The target is a minor capsid protein from Brevibacillus.

Target sequence: MNFKDYVAQDTRLVFFNPDEFGEIHHVGGRDICIVIDHEELTRRKANTTNPDDGIHDAEILFYAKREDFAGRPAIDGFLTMDGKQYRVTSVQEDAFSYTIALAATRS

Starting nanobody, numbered sequentially along the chain: EVQLVESGGGQVETGGSLRLSCQASGSTSSIDEMAWFRQRPGKEREFVATISVKYDITTYGSSVKGRFTISRDNAKSTVYLQMNSLKPEDTAVYYCYANVLFVASWGQGTQVTVSS

Every structure here is computed, and every verdict on binding comes from a prediction about the interface rather than a measurement.

The first variant is L101I, in CDR3. The binder's Leu101 lies against target Arg30 and Ala70 and shares a backbone hydrogen bond with Ala70. The replacement is predicted to be deleterious. Ile101 keeps these contacts and adds target Phe69, while binder Phe102 reaches target Arg30, so the contacts do not explain the loss. The starting design remains the incumbent.

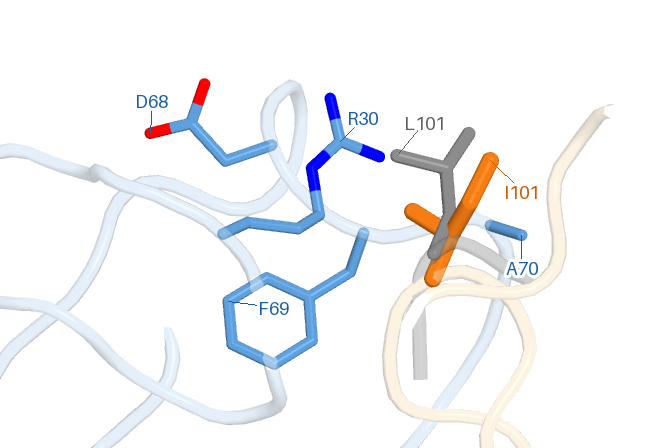
L101I, with the old side chain in gray, the new one in orange, and target Arg30, Asp68, Phe69 and Ala70 in blue. Here and below, any dashes link polar atoms that lie close in one sampled model; the text goes by what most predictions agree on, which may be fewer bonds.

E33L alters a CDR1 glutamate that touches target Gly28 and hydrogen-bonds to Thr80. It is predicted to be strongly deleterious, and the variant cannot be placed reliably on the target. Leucine has no polar side-chain atoms, so losing the carboxylate's hydrogen bonding is a plausible cause.

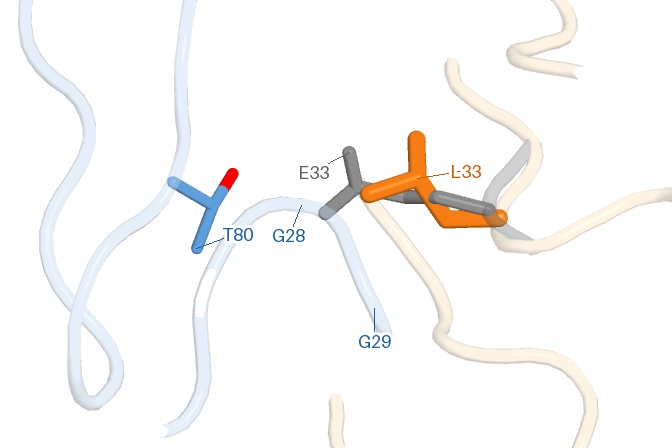
E33L laid onto the incumbent's pose, near target Gly28, Gly29 and Thr80.

In CDR2, S52L replaces a serine that only grazes target His26 and Gly29. The prediction is that this is deleterious. Leu52 makes no closer contact, and although binder Val103 gains target Gly71, binder Glu33 loses target Gly28 and binder Tyr55 loses its hydrogen bond to target Asp31. The extra hydrophobic bulk may disturb its neighbors without offering anything in return.

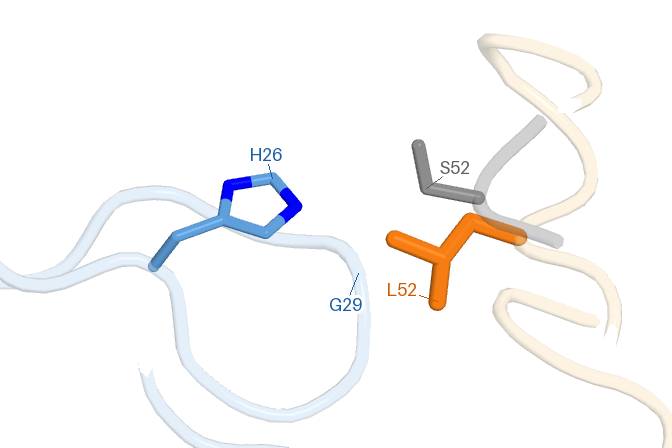
S52L beside target His26 and Gly29.

Y97K changes a CDR3 tyrosine in marginal contact with target Phe78. This variant is predicted to be neutral. Lys97 is just as peripheral, which probably explains the tolerance, though binder Asn99 loses its hydrogen bond to the backbone of target Gly28. The incumbent keeps its tyrosine.

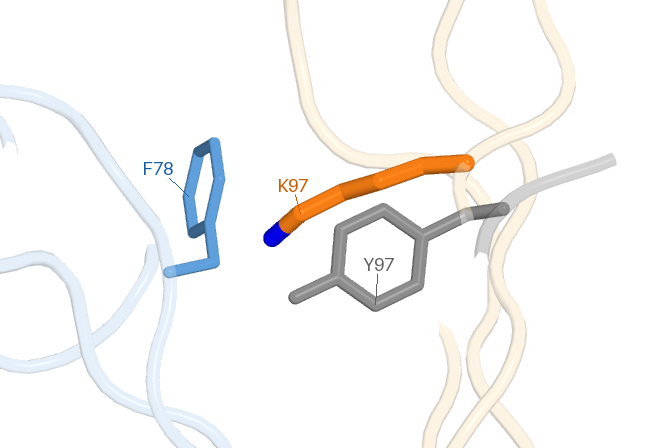
Y97K next to target Phe78.

T50R/V100A combines two replacements at lightly engaged positions: Thr50 in CDR2 brushes target Thr80 and Gln85, and Val100 in CDR3 brushes target Ala70. Together they are predicted to be strongly deleterious, and no dependable model of the complex emerges. Arginine may be too large for its site, or alanine may support the loop less well, but the two effects cannot be separated.

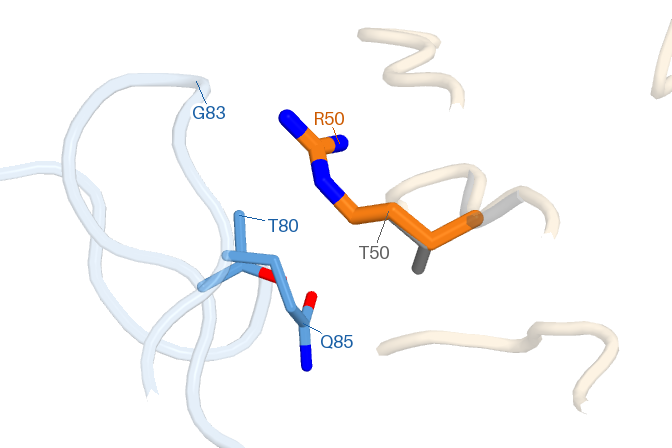
T50R laid onto the incumbent's pose, with target Thr80, Gly83 and Gln85.

L101R puts arginine in place of the leucine resting on target Arg30 and Ala70. The replacement is predicted to be beneficial, and the variant becomes the incumbent. Arg101 preserves those contacts and the backbone bond to Ala70, touches target Phe69, and hydrogen-bonds to the backbone of target Glu67. Elsewhere, binder Ser62 bonds to the backbone of target Ser107. Arginine's long stem can pack much as leucine does while its tip donates a hydrogen bond, which apparently outweighs the nearby positive charge of target Arg30.

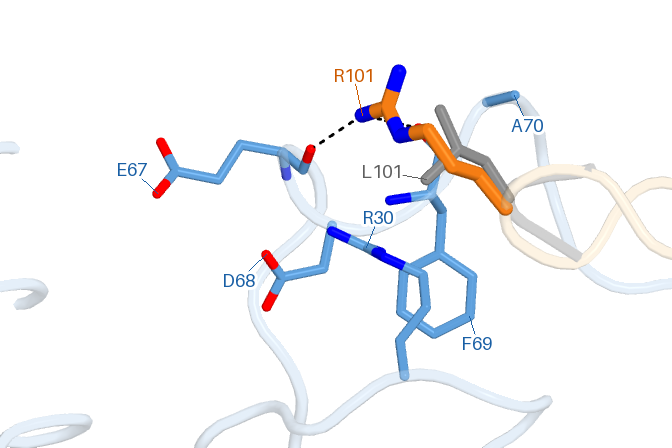
L101R among target Arg30, Glu67, Asp68, Phe69 and Ala70.

N99L exchanges the CDR3 asparagine that hydrogen-bonds to the backbone of target Gly28. This is predicted to be beneficial, giving a new incumbent that carries L101R/N99L. Leu99 rests against Gly28 instead of bonding to it. Binder Glu33 and Tyr97 gain hydrogen bonds to the backbones of target Gly29 and Phe78, respectively, and binder Phe102 reaches target Arg30. Glycine leaves the main chain exposed, and a medium-sized nonpolar side chain may cover it well while letting neighboring residues settle.

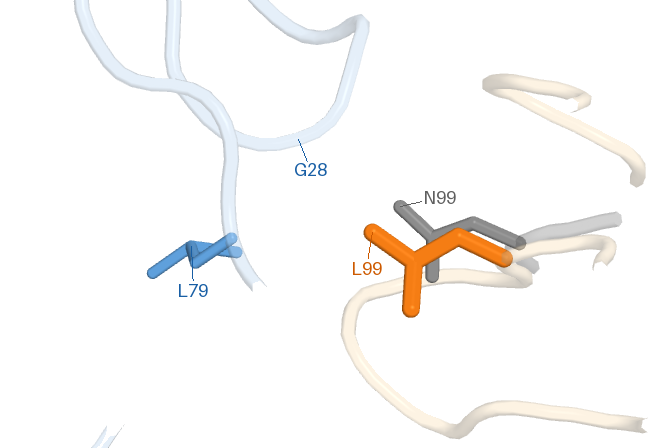
N99L with target Gly28 and Leu79.

F102N replaces the CDR3 phenylalanine that nestles among target Val27, Gly28, Arg30, Ile32, Asp68, Phe69 and Leu79. The variant is predicted to be strongly deleterious. Asn102 retains only Phe69 and Leu79, and binder Glu33 bonds to target Thr80 instead of Gly29. A small polar amide probably leaves this largely hydrophobic pocket underfilled.

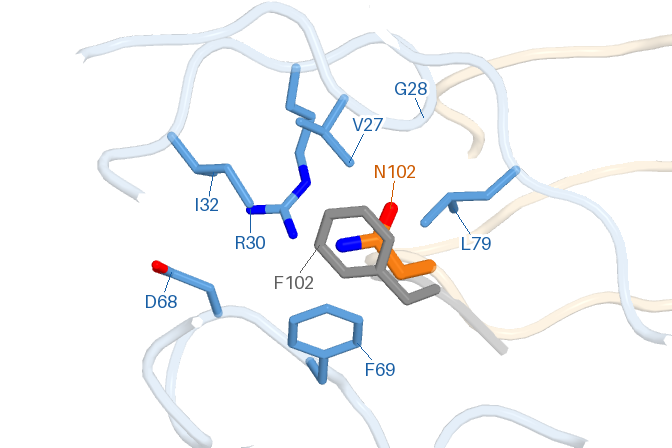
F102N amid target Val27, Gly28, Arg30, Ile32, Asp68, Phe69 and Leu79.

R101F substitutes a ring for the arginine that touches target Arg30, Phe69 and Ala70 and bonds to the backbones of Glu67 and Ala70. A strongly deleterious effect is predicted. Phe101 adds contact with target Asp68 but makes neither hydrogen bond, and binder Tyr55 and Phe102 lose packing against target Asp31 and Arg30, respectively. New bonds from binder Glu33 and Phe47 do not appear to compensate for the weaker anchoring of CDR3.

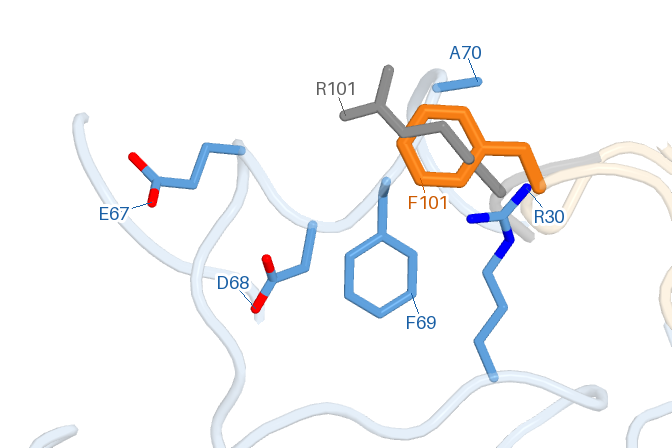
R101F near target Arg30, Glu67, Asp68, Phe69 and Ala70.

With F102L, an aliphatic side chain takes the place of the ring in the pocket lined by target Val27, Ile32, Phe69 and Leu79. It is predicted to be strongly deleterious. Leu102 reaches only target Val27, Gly28 and Phe69. Hydrophobicity alone therefore seems insufficient, and the pocket likely needs the length and flat face of an aromatic residue.

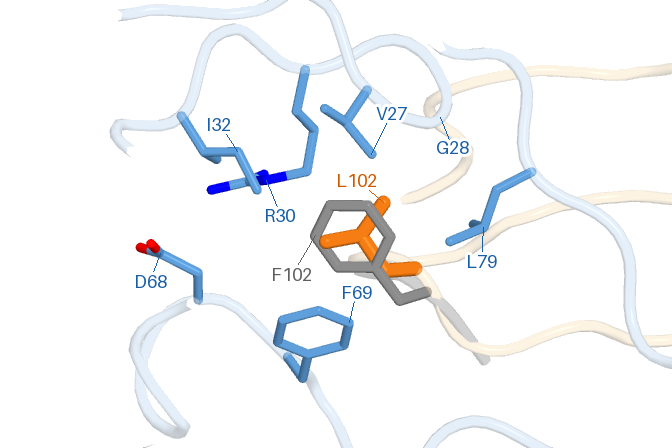
F102L surrounded by target Val27, Gly28, Arg30, Ile32, Asp68, Phe69 and Leu79.

L99W enlarges the leucine that covers target Gly28. The prediction for this variant is strongly deleterious. Trp99 leaves Gly28 for target Phe78 and Leu79, while binder Trp106 loses target Phe78 and binder Phe102 loses target Arg30. The indole is probably too big for the leucine's space and displaces existing contacts.

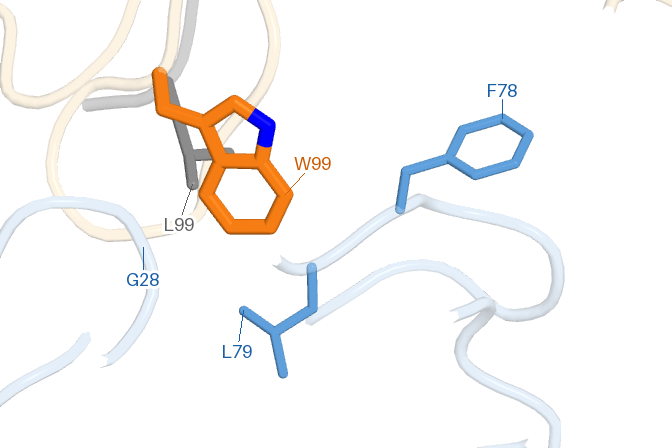
L99W beside target Gly28, Phe78 and Leu79.

E33N shortens the glutamate, which in the incumbent touches target Gly28 and bonds to the backbone of Gly29, to an uncharged amide. It is predicted to be strongly deleterious, with no trustworthy binding arrangement. Since both leucine and asparagine fare badly here, the position seems to need glutamate's reach, its charge, or both.

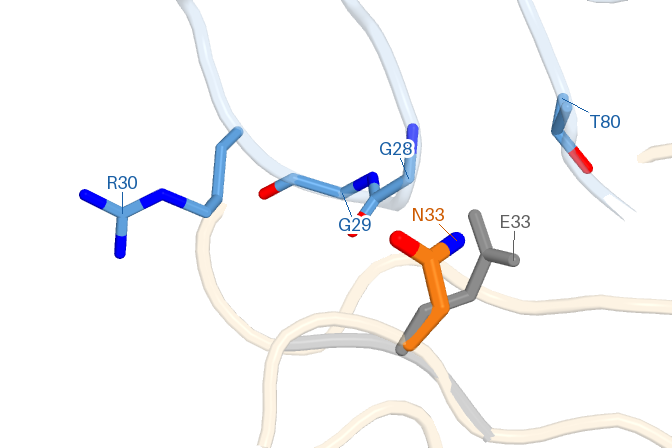
E33N laid onto the incumbent's pose, with target Gly28, Gly29, Arg30 and Thr80.

D32A trims a CDR1 aspartate that lies against target Gly29 and Arg30 and forms a salt bridge with the latter. This replacement is predicted to be strongly deleterious. Ala32 still touches both residues but cannot pair with the charge. Binder Glu33 gains bonds to target Thr80, but binder Phe102 loses target Gly28, Arg30 and Asp68. The salt bridge may both attract Arg30 and hold it in place at the pocket's edge.

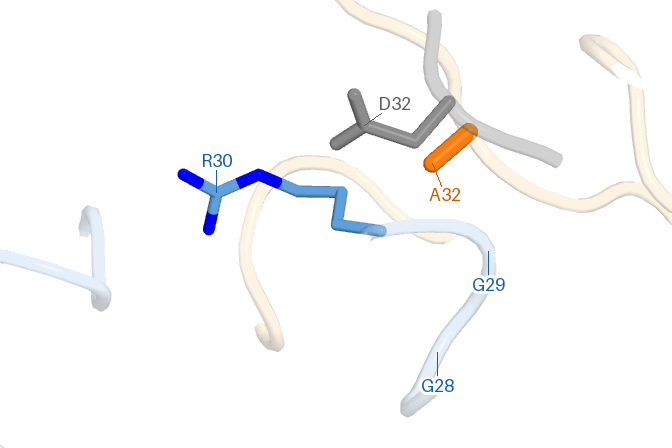
D32A next to target Gly28, Gly29 and Arg30.

L99Y/R101K changes both the leucine on target Gly28 and the arginine bonded to the backbones of target Glu67 and Ala70. The pair is predicted to be strongly deleterious. Tyr99 keeps Gly28, adds target Leu79 and bonds to the backbone of target Phe78. Lys101 keeps the Ala70 bond and adds target Asp68, but stays near the like charge of target Arg30 without bonding to Glu67. That missing bond or the bulk of the tyrosine could be responsible, and neither replacement is tested alone.

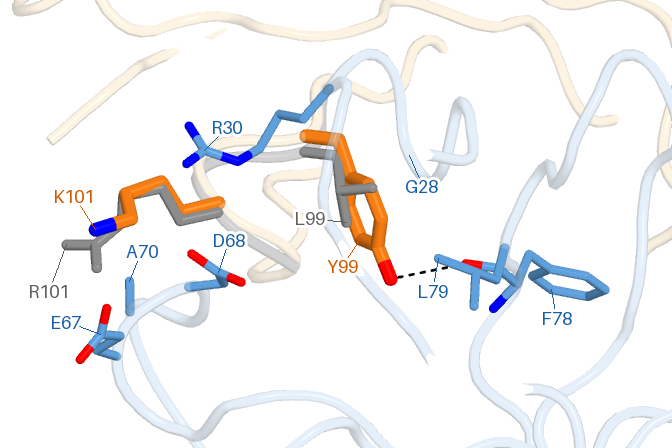
L99Y/R101K with target Gly28, Arg30, Glu67, Asp68, Ala70, Phe78 and Leu79.

R101Y puts a hydroxyl-bearing ring where the arginine spans target Arg30, Glu67, Phe69 and Ala70. Here the predicted effect is strongly deleterious. Tyr101 retains Arg30 and Ala70, including the backbone bond, but loses Phe69 and the bond to Glu67. Binder Phe102 and Val103 also lose target Arg30 and Gly71, respectively. The rigid ring apparently cannot bring its hydroxyl to where arginine's flexible tip reaches.

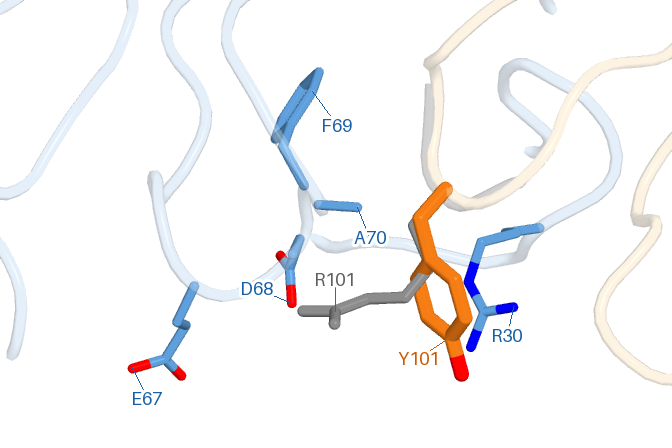
R101Y among target Arg30, Glu67, Asp68, Phe69 and Ala70.

R101W tries tryptophan in place of the same arginine, with its bonds to the target's Glu67 and Ala70 backbones. It is predicted to be deleterious, though less so than phenylalanine or tyrosine. Trp101 touches target Arg30, Asp68, Phe69 and Ala70 and keeps the Ala70 bond, but not the one to Glu67. Binder Val103 loses target Ala70 and Gly71. A new salt bridge from binder Lys54 to target Asp31 may soften the loss.

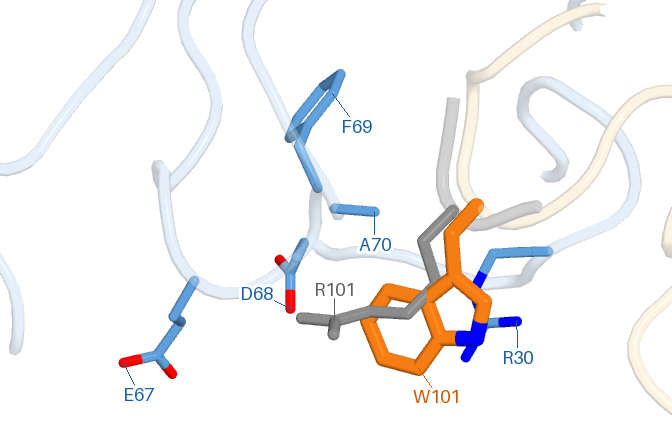
R101W beside target Arg30, Glu67, Asp68, Phe69 and Ala70.

S52D/F102Y alters the serine at the fringe of target His26 and Gly29, along with the phenylalanine in the pocket between target Val27 and Phe69. The combination is predicted to be beneficial and joins L101R/N99L in the incumbent. Asp52 lies against target His26 and hydrogen-bonds to it. Tyr102 keeps all of the phenylalanine's contacts and adds a hydrogen bond to the backbone of target Val27, while binder Lys54 forms a salt bridge with target Asp31. Each replacement adds a polar interaction without sacrificing its packing, so either or both may account for the gain.

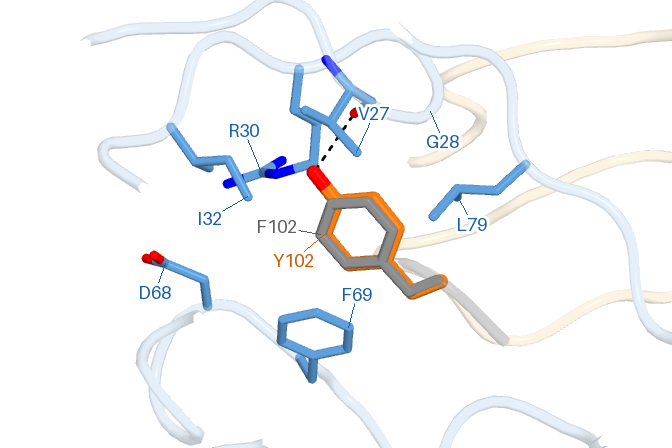
F102Y within target Val27, Gly28, Arg30, Ile32, Asp68, Phe69 and Leu79.

D32T/Y102E replaces the aspartate paired with target Arg30 and the tyrosine that fills the pocket and bonds to target Val27. The variant is predicted to be strongly deleterious, and its position on the target cannot be modelled with confidence. Threonine cannot form the salt bridge, and glutamate would put a charge in a mostly nonpolar site near target Asp68. Either could be enough, and the incumbent stands.

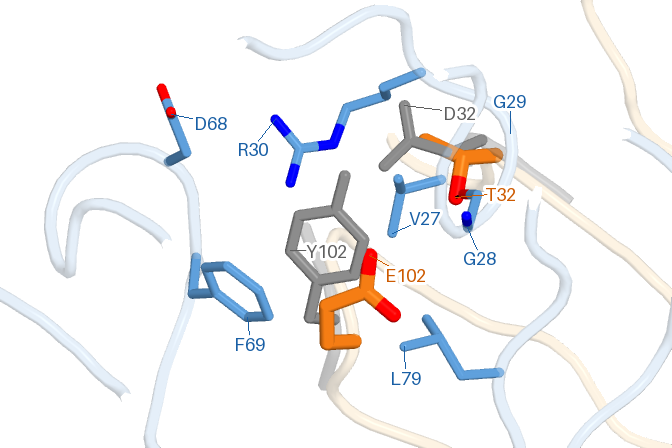
D32T/Y102E laid onto the incumbent's pose, with target Val27, Gly28, Gly29, Arg30, Asp68, Phe69 and Leu79.

The best design overall carries S52D/N99L/L101R/F102Y. Its interface is modelled with confidence, and it is predicted to bind far better than the starting nanobody.

Final sequence: EVQLVESGGGQVETGGSLRLSCQASGSTSSIDEMAWFRQRPGKEREFVATIDVKYDITTYGSSVKGRFTISRDNAKSTVYLQMNSLKPEDTAVYYCYALVRYVASWGQGTQVTVSS

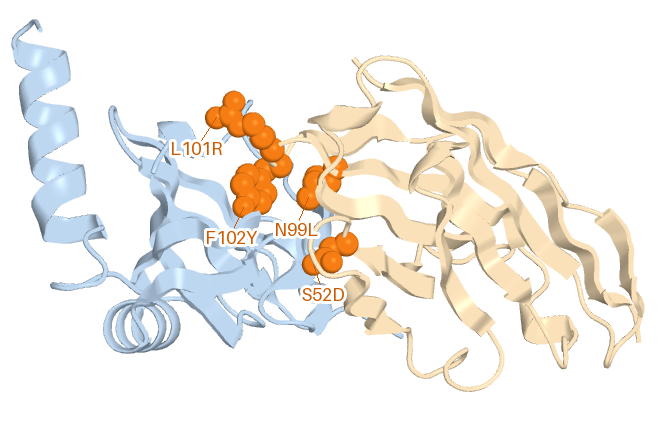
The final complex, with the target in pale blue, the binder in pale orange, and side chains that differ from the start as orange spheres.

Against this target, the predictions favor an aromatic residue at binder position 102, filling the pocket formed by target Val27, Ile32, Phe69 and Leu79. Phenylalanine serves, and tyrosine also bonds to the Val27 backbone, although its benefit is seen only together with Asp52. At binder position 101 they favor arginine, the only residue tried that bonds to the backbone of target Glu67. At position 99 they favor leucine, covering target Gly28.

Around this CDR3 core, the predictions favor acidic residues in CDR1: Asp32 to pair with target Arg30, and Glu33 to hydrogen-bond to target Thr80 or the Gly29 backbone. In the best design, CDR2 adds polar contacts, with Asp52 meeting target His26 and both Lys54 and Tyr55 meeting target Asp31. Binder position 97 tolerates lysine in the starting design.

The predictions disfavor removing either CDR1 carboxylate, putting a smaller or non-aromatic side chain at binder position 102, and placing rings or isoleucine at 101, tryptophan at 99 or leucine at 52. They also disfavor T50R/V100A and L99Y/R101K as pairs, without showing which replacement in each is at fault.